Mutational analysis of a nanobody designed against a bacterial dinitrogenase iron-molybdenum cofactor biosynthesis domain-containing protein

Target sequence: MRIAFTSTGKSWDSIIDSRFGRTEYIVIFDEETKTLELVDNSAVKNEAHGAGTATAQKMYEVKPDVLITGNGPGETAATALKNLNMKIYVDAHNLTLEQAYESYRNGALKEI

Starting nanobody sequence: QVQLVESGGGLVQAGGSLRLSCAVSGRTVSKLNTGWFRQAPGKEREFVAGIQSFLGGIYVADSAKGRFTISRDNAKNSVYLQMDSLKPEDTALYYCAATRELFDPSGITPSDFDYWGQGTQVTVSS

The predicted pose of the binder on its target:
């Protein structure tokens, strides 16, 4: 499984970014290889409109199996993302990436 | 404050083996991305092998693949580099390094790492 996190930083100790569309980083954990990849999404801060759509497009490029985030995407972006055959877990507020991953594995995160 | 102390260097004949140790203090080693770099005389410091924080993903430079093995012992808060089939070109000052942040796996450089040991000398005689 390839697990994507919206993240405020570049490490397992980084905090989940609660805002899907404005997340600065997307971190991809590959459970088979146990490796992390970093996707720099910081360019969205320069978007006056469509940050959620731009971040959703990044998900189409990466194609993770799971997304873990805080608030989650807005209604339009969420609909577009469901076509990606990707499970979305929300409400990981104030968790580190490590804590969010453990909560996901324990079934403690809300799926939308 | 993270501190790294290397040990285990020395003189060894070609074809021999050494095991380097890196004792980590100031932070649990499983919370760090750790690795080994080396610097031969007249050359730049180069990546040898690394192990990721948390779940332990491993990266090994092409020059070390099949010969060097990195490992982590969480109980001893330490990282190890097992070096087998040593060659004279492996002669270098070996540094343990650590960081909390991810780095680009296609181009791992010394600037990706925040904490460094003093180095341990490995000399491989022909």
């Amino acid at each position: 499984m390839r697990i994507a996190f919206t993240s405020t930083g570049k490490s397992w100790d980084s905090i989940i970014d609660s805002r899907f569309g404005r997340t600065e980083y997307i971190v991809i954990f590959d459970e088979e290889t146990k490796t992390l990849e970093l996707v720099d999404n910081s360019a969205v801060k320069n978007e006056a409109h469509g940050a959620g759509t731009a971040t959703a497009q990044k998900m189409y490029e990466v194609k993770p199996d799971v997304l873990i985030t805080g608030n989650g995407p807005g209604e339009t972006a969420a609909t577009a993302l469901k076509n990606l055959n990707m499970k979305i877990y929300v409400d990981a507020h104030n968790l580190t990436l490590e804590q969010a991953y453990e909560s996901y594995r324990n079934g403690a995160l809300k799926e939308i | 404050q993270v501190q790294l102390v290397e040990s285990g260097g020395g003189l060894v004949q070609a074809g021999g083996s050494l095991r380097l140790s890196c004792a980590v203090s100031g932070r649990t080693v499983s919370k760090l991305n750790t690795g080994w770099f080396r610097q031969a005389p007249g050359k730049e410091r180069e990546f040898v092998a690394g192990i990721q924080s948390f779940l332990g993903g491993i990266y090994v430079a092409d020059s070390a693949k099949g010969r060097f093995t990195i490992s982590r012992d969480n109980a001893k808060n330490s990282v190890y580099l097992q070096m087998d089939s040593l060659k004279p070109e492996d002669t270098a000052l070996y540094y343990c390094a650590a960081t909390r942040e991810l780095f680009d796996p296609s181009g791992i450089t010394p600037s990706d790492f925040d904490y460094w040991g003093q180095g341990t000398q490995v000399t491989v005689s022909s």

The target site comprised a loop (Lys10, Ser11, Trp12, Asp13), strand residues (Val27, Phe29 and Lys34 to Leu38) and part of a helix (Glu98, Tyr101, Glu102). All structures and binding effects were computed rather than measured. Residues were numbered sequentially along each chain, without an antibody numbering scheme. Mutations always refer to the nanobody, and each variant was built on the best design so far and compared with it.

1. What p.Arg27Ile/p.Phe54Met/p.Leu55Phe/p.Gly57Arg did, in essence, was reduce predicted binding. The variant removed a positive charge from CDR1, added one to CDR2 and exchanged two hydrophobic CDR2 side chains. Neither it nor the starting design could be placed reliably on the target, so no contact or single mutation could be blamed.

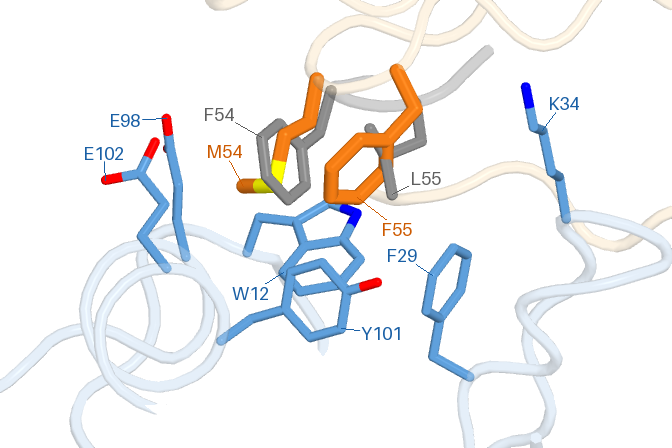
The p.Phe54Met and p.Leu55Phe mutations near target Trp12, Phe29, Lys34, Glu98, Tyr101 and Glu102, with old side chains in gray, new ones in orange and target residues in blue. Each close-up shows one of several predicted models, with close polar atoms joined by dashes; the text counts only contacts that most of the models share.

2. Summary for p.Phe54Trp: a predicted setback. This CDR2 position stayed aromatic but gained a bulkier ring system. The binding mode remained uncertain, leaving no dependable contacts to explain the decline.

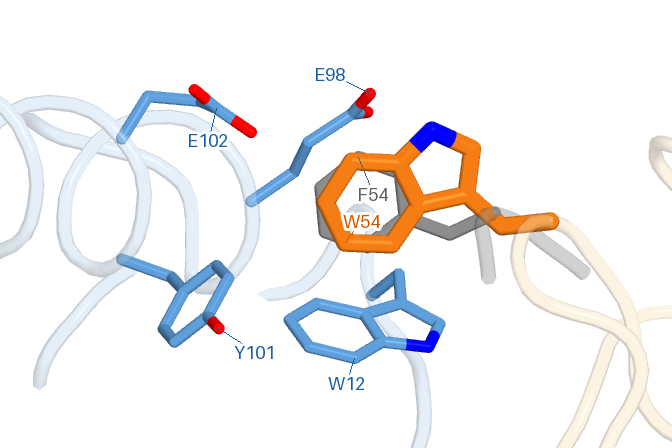
The p.Phe54Trp mutation with target Trp12, Glu98, Tyr101 and Glu102.

3. p.Phe54Leu versus the best design so far: weaker in the model. Leucine kept the position hydrophobic but gave up the flat ring, and the placement was again unreliable. With both a larger and a smaller residue faring worse, the size and shape of phenylalanine appeared to matter.

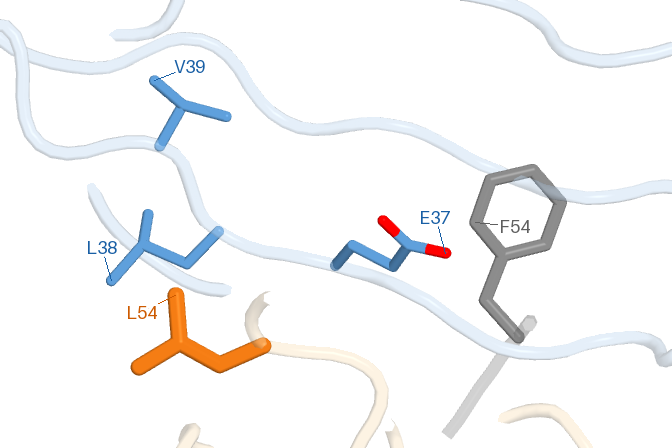
The p.Phe54Leu mutation with target Glu37, Leu38 and Val39, the earlier nanobody superposed on the new pose.

4. The computed effect of p.Glu101Tyr on binding was negative. An acidic CDR3 side chain became a large, neutral aromatic one. Without a settled pose before or after, the loss of charge could not be separated from the gain in bulk.

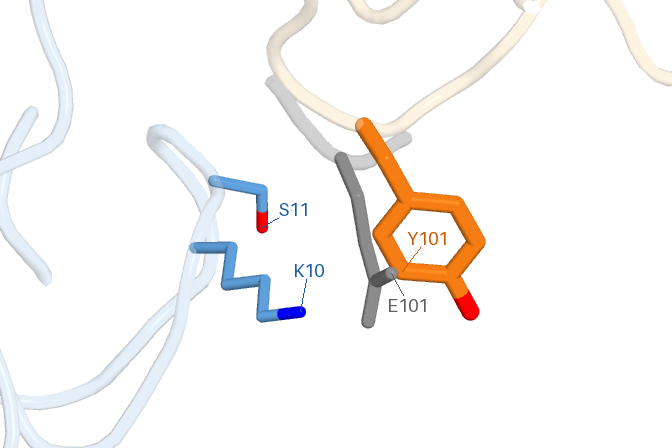
The p.Glu101Tyr mutation with target Lys10 and Ser11.

5. The p.Gly57Phe mutant was expected to bind less avidly than the best design so far. Glycine permits backbone conformations that other residues adopt poorly, so phenylalanine may have strained CDR2, although neither model was certain enough to show this.

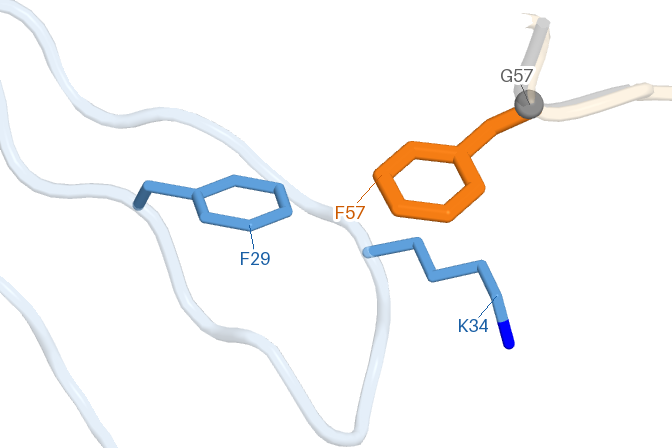
The p.Gly57Phe mutation with target Phe29 and Lys34, the earlier nanobody superposed on the new pose.

6. What p.Leu102Arg did was lower predicted binding. A hydrophobic CDR3 side chain was exchanged for a long, charged one, with no trustworthy contacts in either model. The starting sequence remained the best design so far.

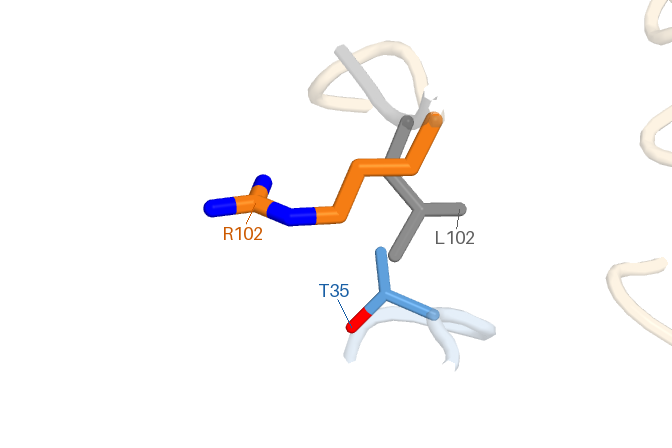
The p.Leu102Arg mutation with target Thr35, the earlier nanobody superposed on the new pose.

7. Summary for p.Asp104Thr: a predicted improvement, which was carried forward. The nanobody now adopted a pose from which contacts could be read, yet its Thr104, in CDR3, made no consistent contact with the target. The benefit was therefore probably indirect. Removing a negative charge may have eased the approach to a site bearing several acidic residues, or threonine may have altered the shape of the loop.

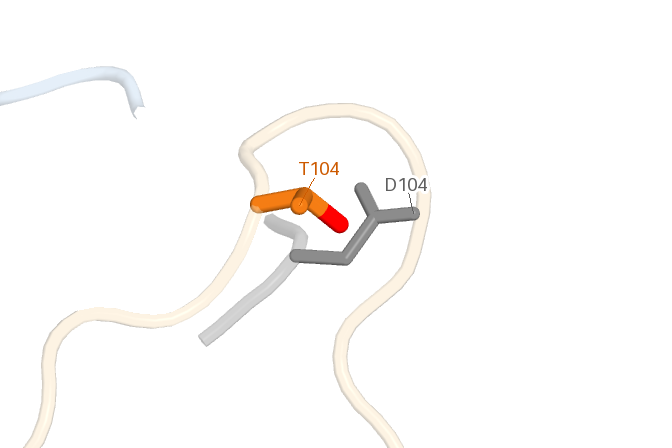
The p.Asp104Thr mutation, with no target residue near enough to be drawn.

8. p.Gln52Gly versus the best design so far: weaker by prediction. In CDR2, Gln52 had formed a hydrogen bond to the backbone of target Leu36. Glycine had no side chain to reach that strand, and the pose became uncertain. The lost contact, added loop flexibility or both could have been responsible.

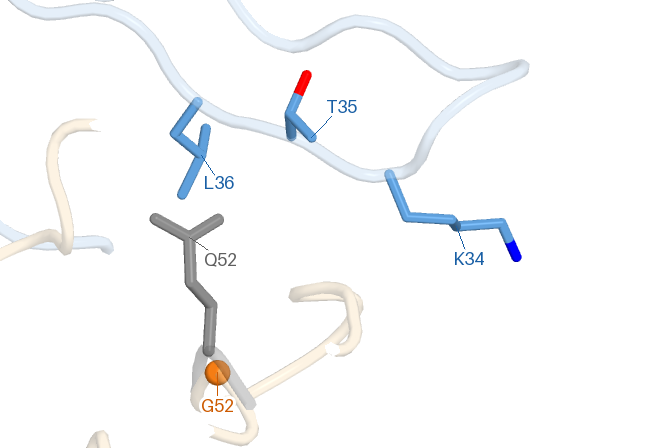
The p.Gln52Gly mutation with target Lys34, Thr35 and Leu36.

9. The computed effect of p.Phe54Leu/p.Gly57Ala/p.Leu102Gln/p.Phe103Leu on binding was strongly negative. In CDR2, Phe54 had rested against target Trp12, Glu98, Tyr101 and Glu102, while Gly57 had shared a backbone hydrogen bond with target Lys34. In CDR3, Leu102 had bonded backbone to backbone with target Lys10 and lain against Lys10, Ser11, Val27 and Leu36, whereas Phe103 had only grazed target Leu36. The variant had no reliable pose. Disturbing hydrophobic anchors in both loops was a plausible cause, but the individual contributions were not resolved.

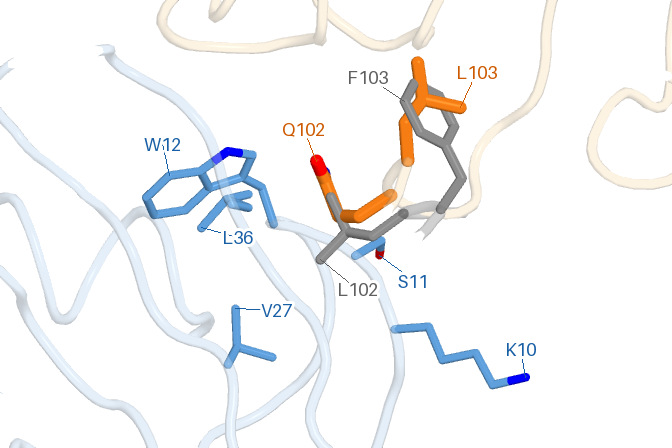
The p.Leu102Gln and p.Phe103Leu mutations with target Lys10, Ser11, Trp12, Val27 and Leu36, the variant superposed on the earlier pose.

10. The p.Leu102Arg mutant, this time on the Thr104 background, was expected to bind far less avidly than the best design so far. Leucine had covered a patch that included the nonpolar side chains of target Val27 and Leu36, and with arginine the model no longer settled on a binding mode. A charged group is costly to bury on such a surface, and nearby target Lys10 may have repelled it. This reading also fitted the decline with polar glutamine in variant 9.

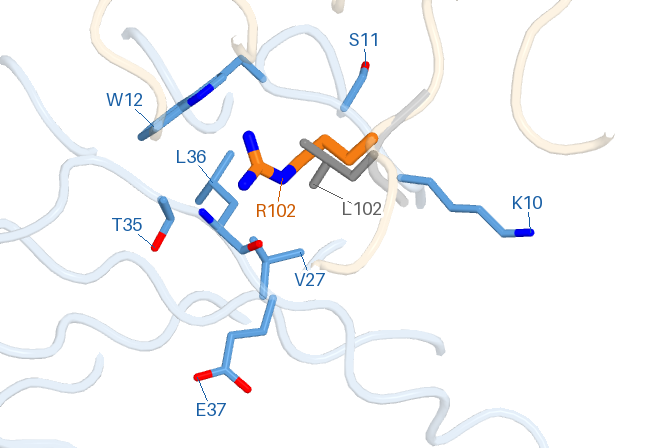
The p.Leu102Arg mutation with target Lys10, Ser11, Trp12, Val27 and Leu36, the variant superposed on the earlier pose.

11. What p.Gly57His did was sharply reduce predicted binding. Gly57 had been hydrogen-bonded, main chain to main chain, to target Lys34, and the histidine variant could not be positioned with confidence. Variants carrying arginine, phenylalanine or alanine here had also fared worse, although the arginine and alanine came with other mutations. The position probably required glycine's flexibility or its lack of a side chain.

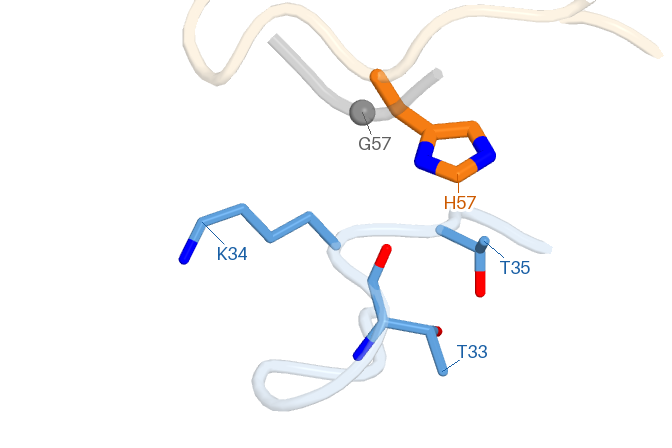
The p.Gly57His mutation with target Thr33, Lys34 and Thr35.

12. Summary for p.Ile58Leu: a predicted setback. Ile58, in CDR2, had only brushed target Thr35, yet its isomer left the pose in doubt. So marginal a contact did not explain the result; the β-branched side chain may instead have supported the loop's conformation.

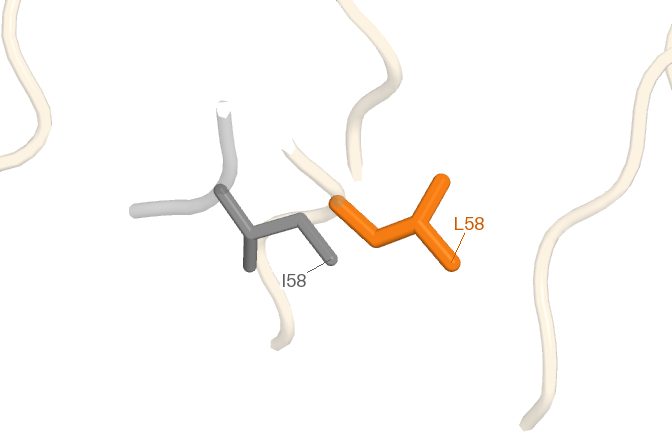
The p.Ile58Leu mutation, with no target residue near enough to be drawn.

13. p.Gln52Glu/p.Glu101Asp/p.Phe103Leu/p.Pro105Lys versus the best design so far: much stronger in the model, and all four mutations were retained. Glu52 lay against target Leu36 without the hydrogen bond that glutamine had made, suggesting that this bond was dispensable. Asp101, like the glutamate before it, rested on target Lys10, and Leu103 touched target Leu36 as lightly as phenylalanine had.

The clearest change was at CDR3 position 105. Proline had made no stable contact, whereas lysine lay against target Thr35 and Glu37 and formed a backbone hydrogen bond with Leu36. Unlike proline, lysine has a backbone NH available for pairing with a strand, and its charge suited the neighboring acidic residue. Nanobody Arg100 also gained a backbone hydrogen bond to target Ser11, and nanobody Leu102 reached target Trp12. Lys105 was an attractive explanation, but no mutation was tested separately.

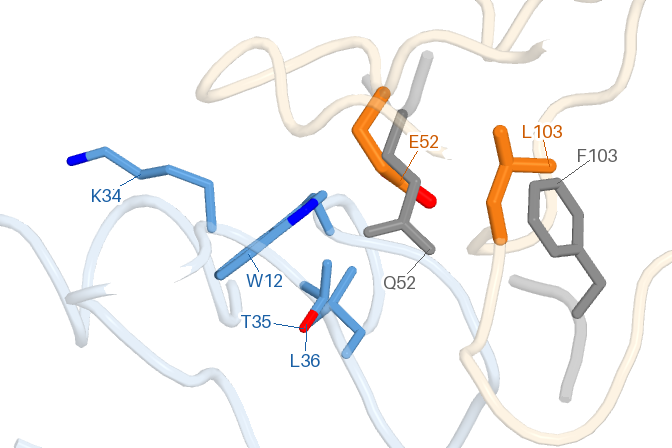
The p.Gln52Glu and p.Phe103Leu mutations with target Trp12, Lys34, Thr35 and Leu36.

14. The computed effect of p.Leu102Ile on binding was positive, and the mutation was kept. Isoleucine preserved the backbone bond to target Lys10 and the packing against Lys10, Ser11, Val27 and Leu36, while trading contact with Trp12 for Leu38. Nanobody Arg27 also gained a salt bridge to target Asp13. Unlike arginine or glutamine, isoleucine kept the position nonpolar, and its branching may have fitted the patch better than leucine's.

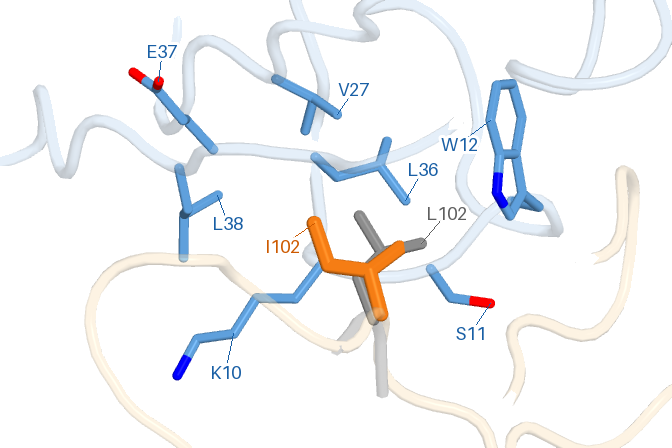
The p.Leu102Ile mutation with target Lys10, Ser11, Trp12, Val27, Leu36 and Leu38.

15. The p.Tyr59Val mutant was expected to bind less avidly than the best design so far. Tyr59, in CDR2, had lain against target Thr35 and hydrogen-bonded to the backbone of Leu36. Valine, shorter and lacking a hydroxyl, made no lasting contact, which probably accounted for the decline. Elsewhere, nanobody Ser106 gained a hydrogen bond to target Glu37. The salt bridges from nanobody Arg27 and Lys31 to target Asp13 and Glu98, respectively, disappeared, as did contact between nanobody Phe54 and target Glu102.

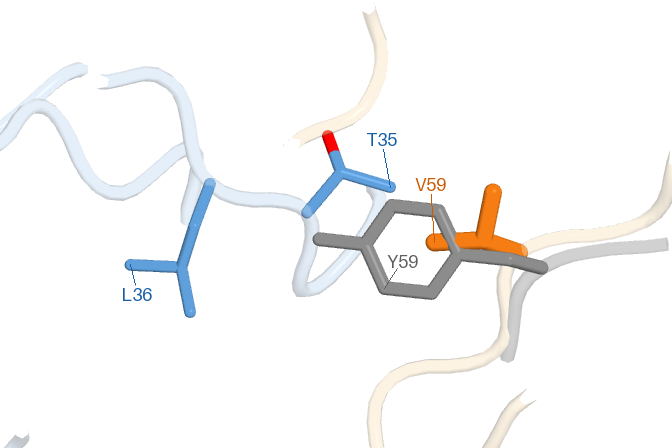
The p.Tyr59Val mutation with target Thr35 and Leu36.

16. What p.Val29Ala did was boost predicted binding, and it was adopted. Neither side chain at this CDR1 position engaged the target steadily, so the contacts did not explain the gain; a change in loop packing was one possibility. The salt bridges and Phe54 contact lost in variant 15 were lost here too, suggesting that they were not essential.

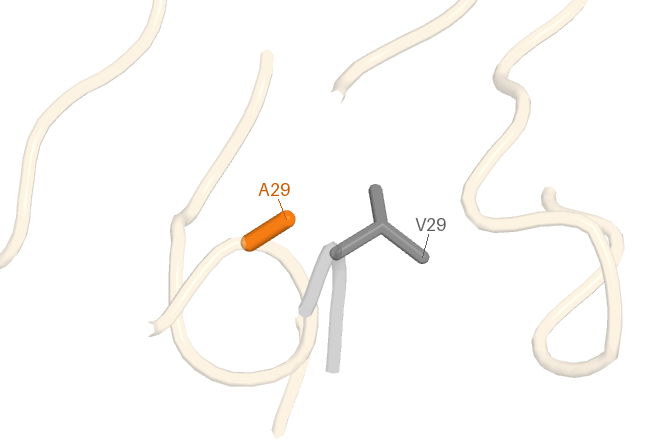
The p.Val29Ala mutation, with no target residue near enough to be drawn.

Variant 16 was the best design overall. It carried p.Val29Ala/p.Gln52Glu/p.Glu101Asp/p.Leu102Ile/p.Phe103Leu/p.Asp104Thr/p.Pro105Lys, had a confidently modelled interface and was predicted to bind far better than the starting nanobody.

Final nanobody sequence: QVQLVESGGGLVQAGGSLRLSCAVSGRTASKLNTGWFRQAPGKEREFVAGIESFLGGIYVADSAKGRFTISRDNAKNSVYLQMDSLKPEDTALYYCAATRDILTKSGITPSDFDYWGQGTQVTVSS

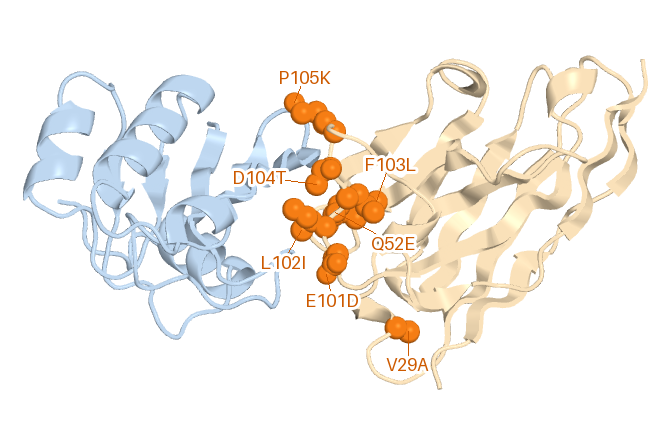
The whole final complex, with the target in pale blue, the nanobody in pale orange and side chains that differ from the start as orange spheres.

Taken together, the predictions favored a binder that combined hydrophobic anchors with hydrogen bonds to the target's backbone. In CDR3, they favored a branched nonpolar residue at position 102, with isoleucine preferred, covering target Val27 and Leu36 and bonded through its backbone to Lys10. Beside it, nanobody Arg100 and Asp101 engaged target Ser11 and Lys10. Nanobody Lys105 paired with the backbone of target Leu36 and, in the final model, formed a salt bridge with Glu37, against which the neutral nanobody Thr104 also rested.

In CDR2, the favored arrangement placed Phe54 against target Trp12, Glu98 and Tyr101, and Leu55 against target Phe29 and Tyr101. Nanobody Glu52 lay on target Leu36, and Tyr59 supplied both a ring for target Thr35 and a hydrogen bond to the Leu36 backbone. CDR1 did better with a small alanine at position 29 and contributed a salt bridge from Lys31 to target Asp13, although its charge pairings shifted between models.

The predictions disfavored charged or polar side chains at nanobody position 102, aspartate at 104, tyrosine at 101, truncation at 52 or 59, and each tested replacement of Phe54, Gly57 or Ile58.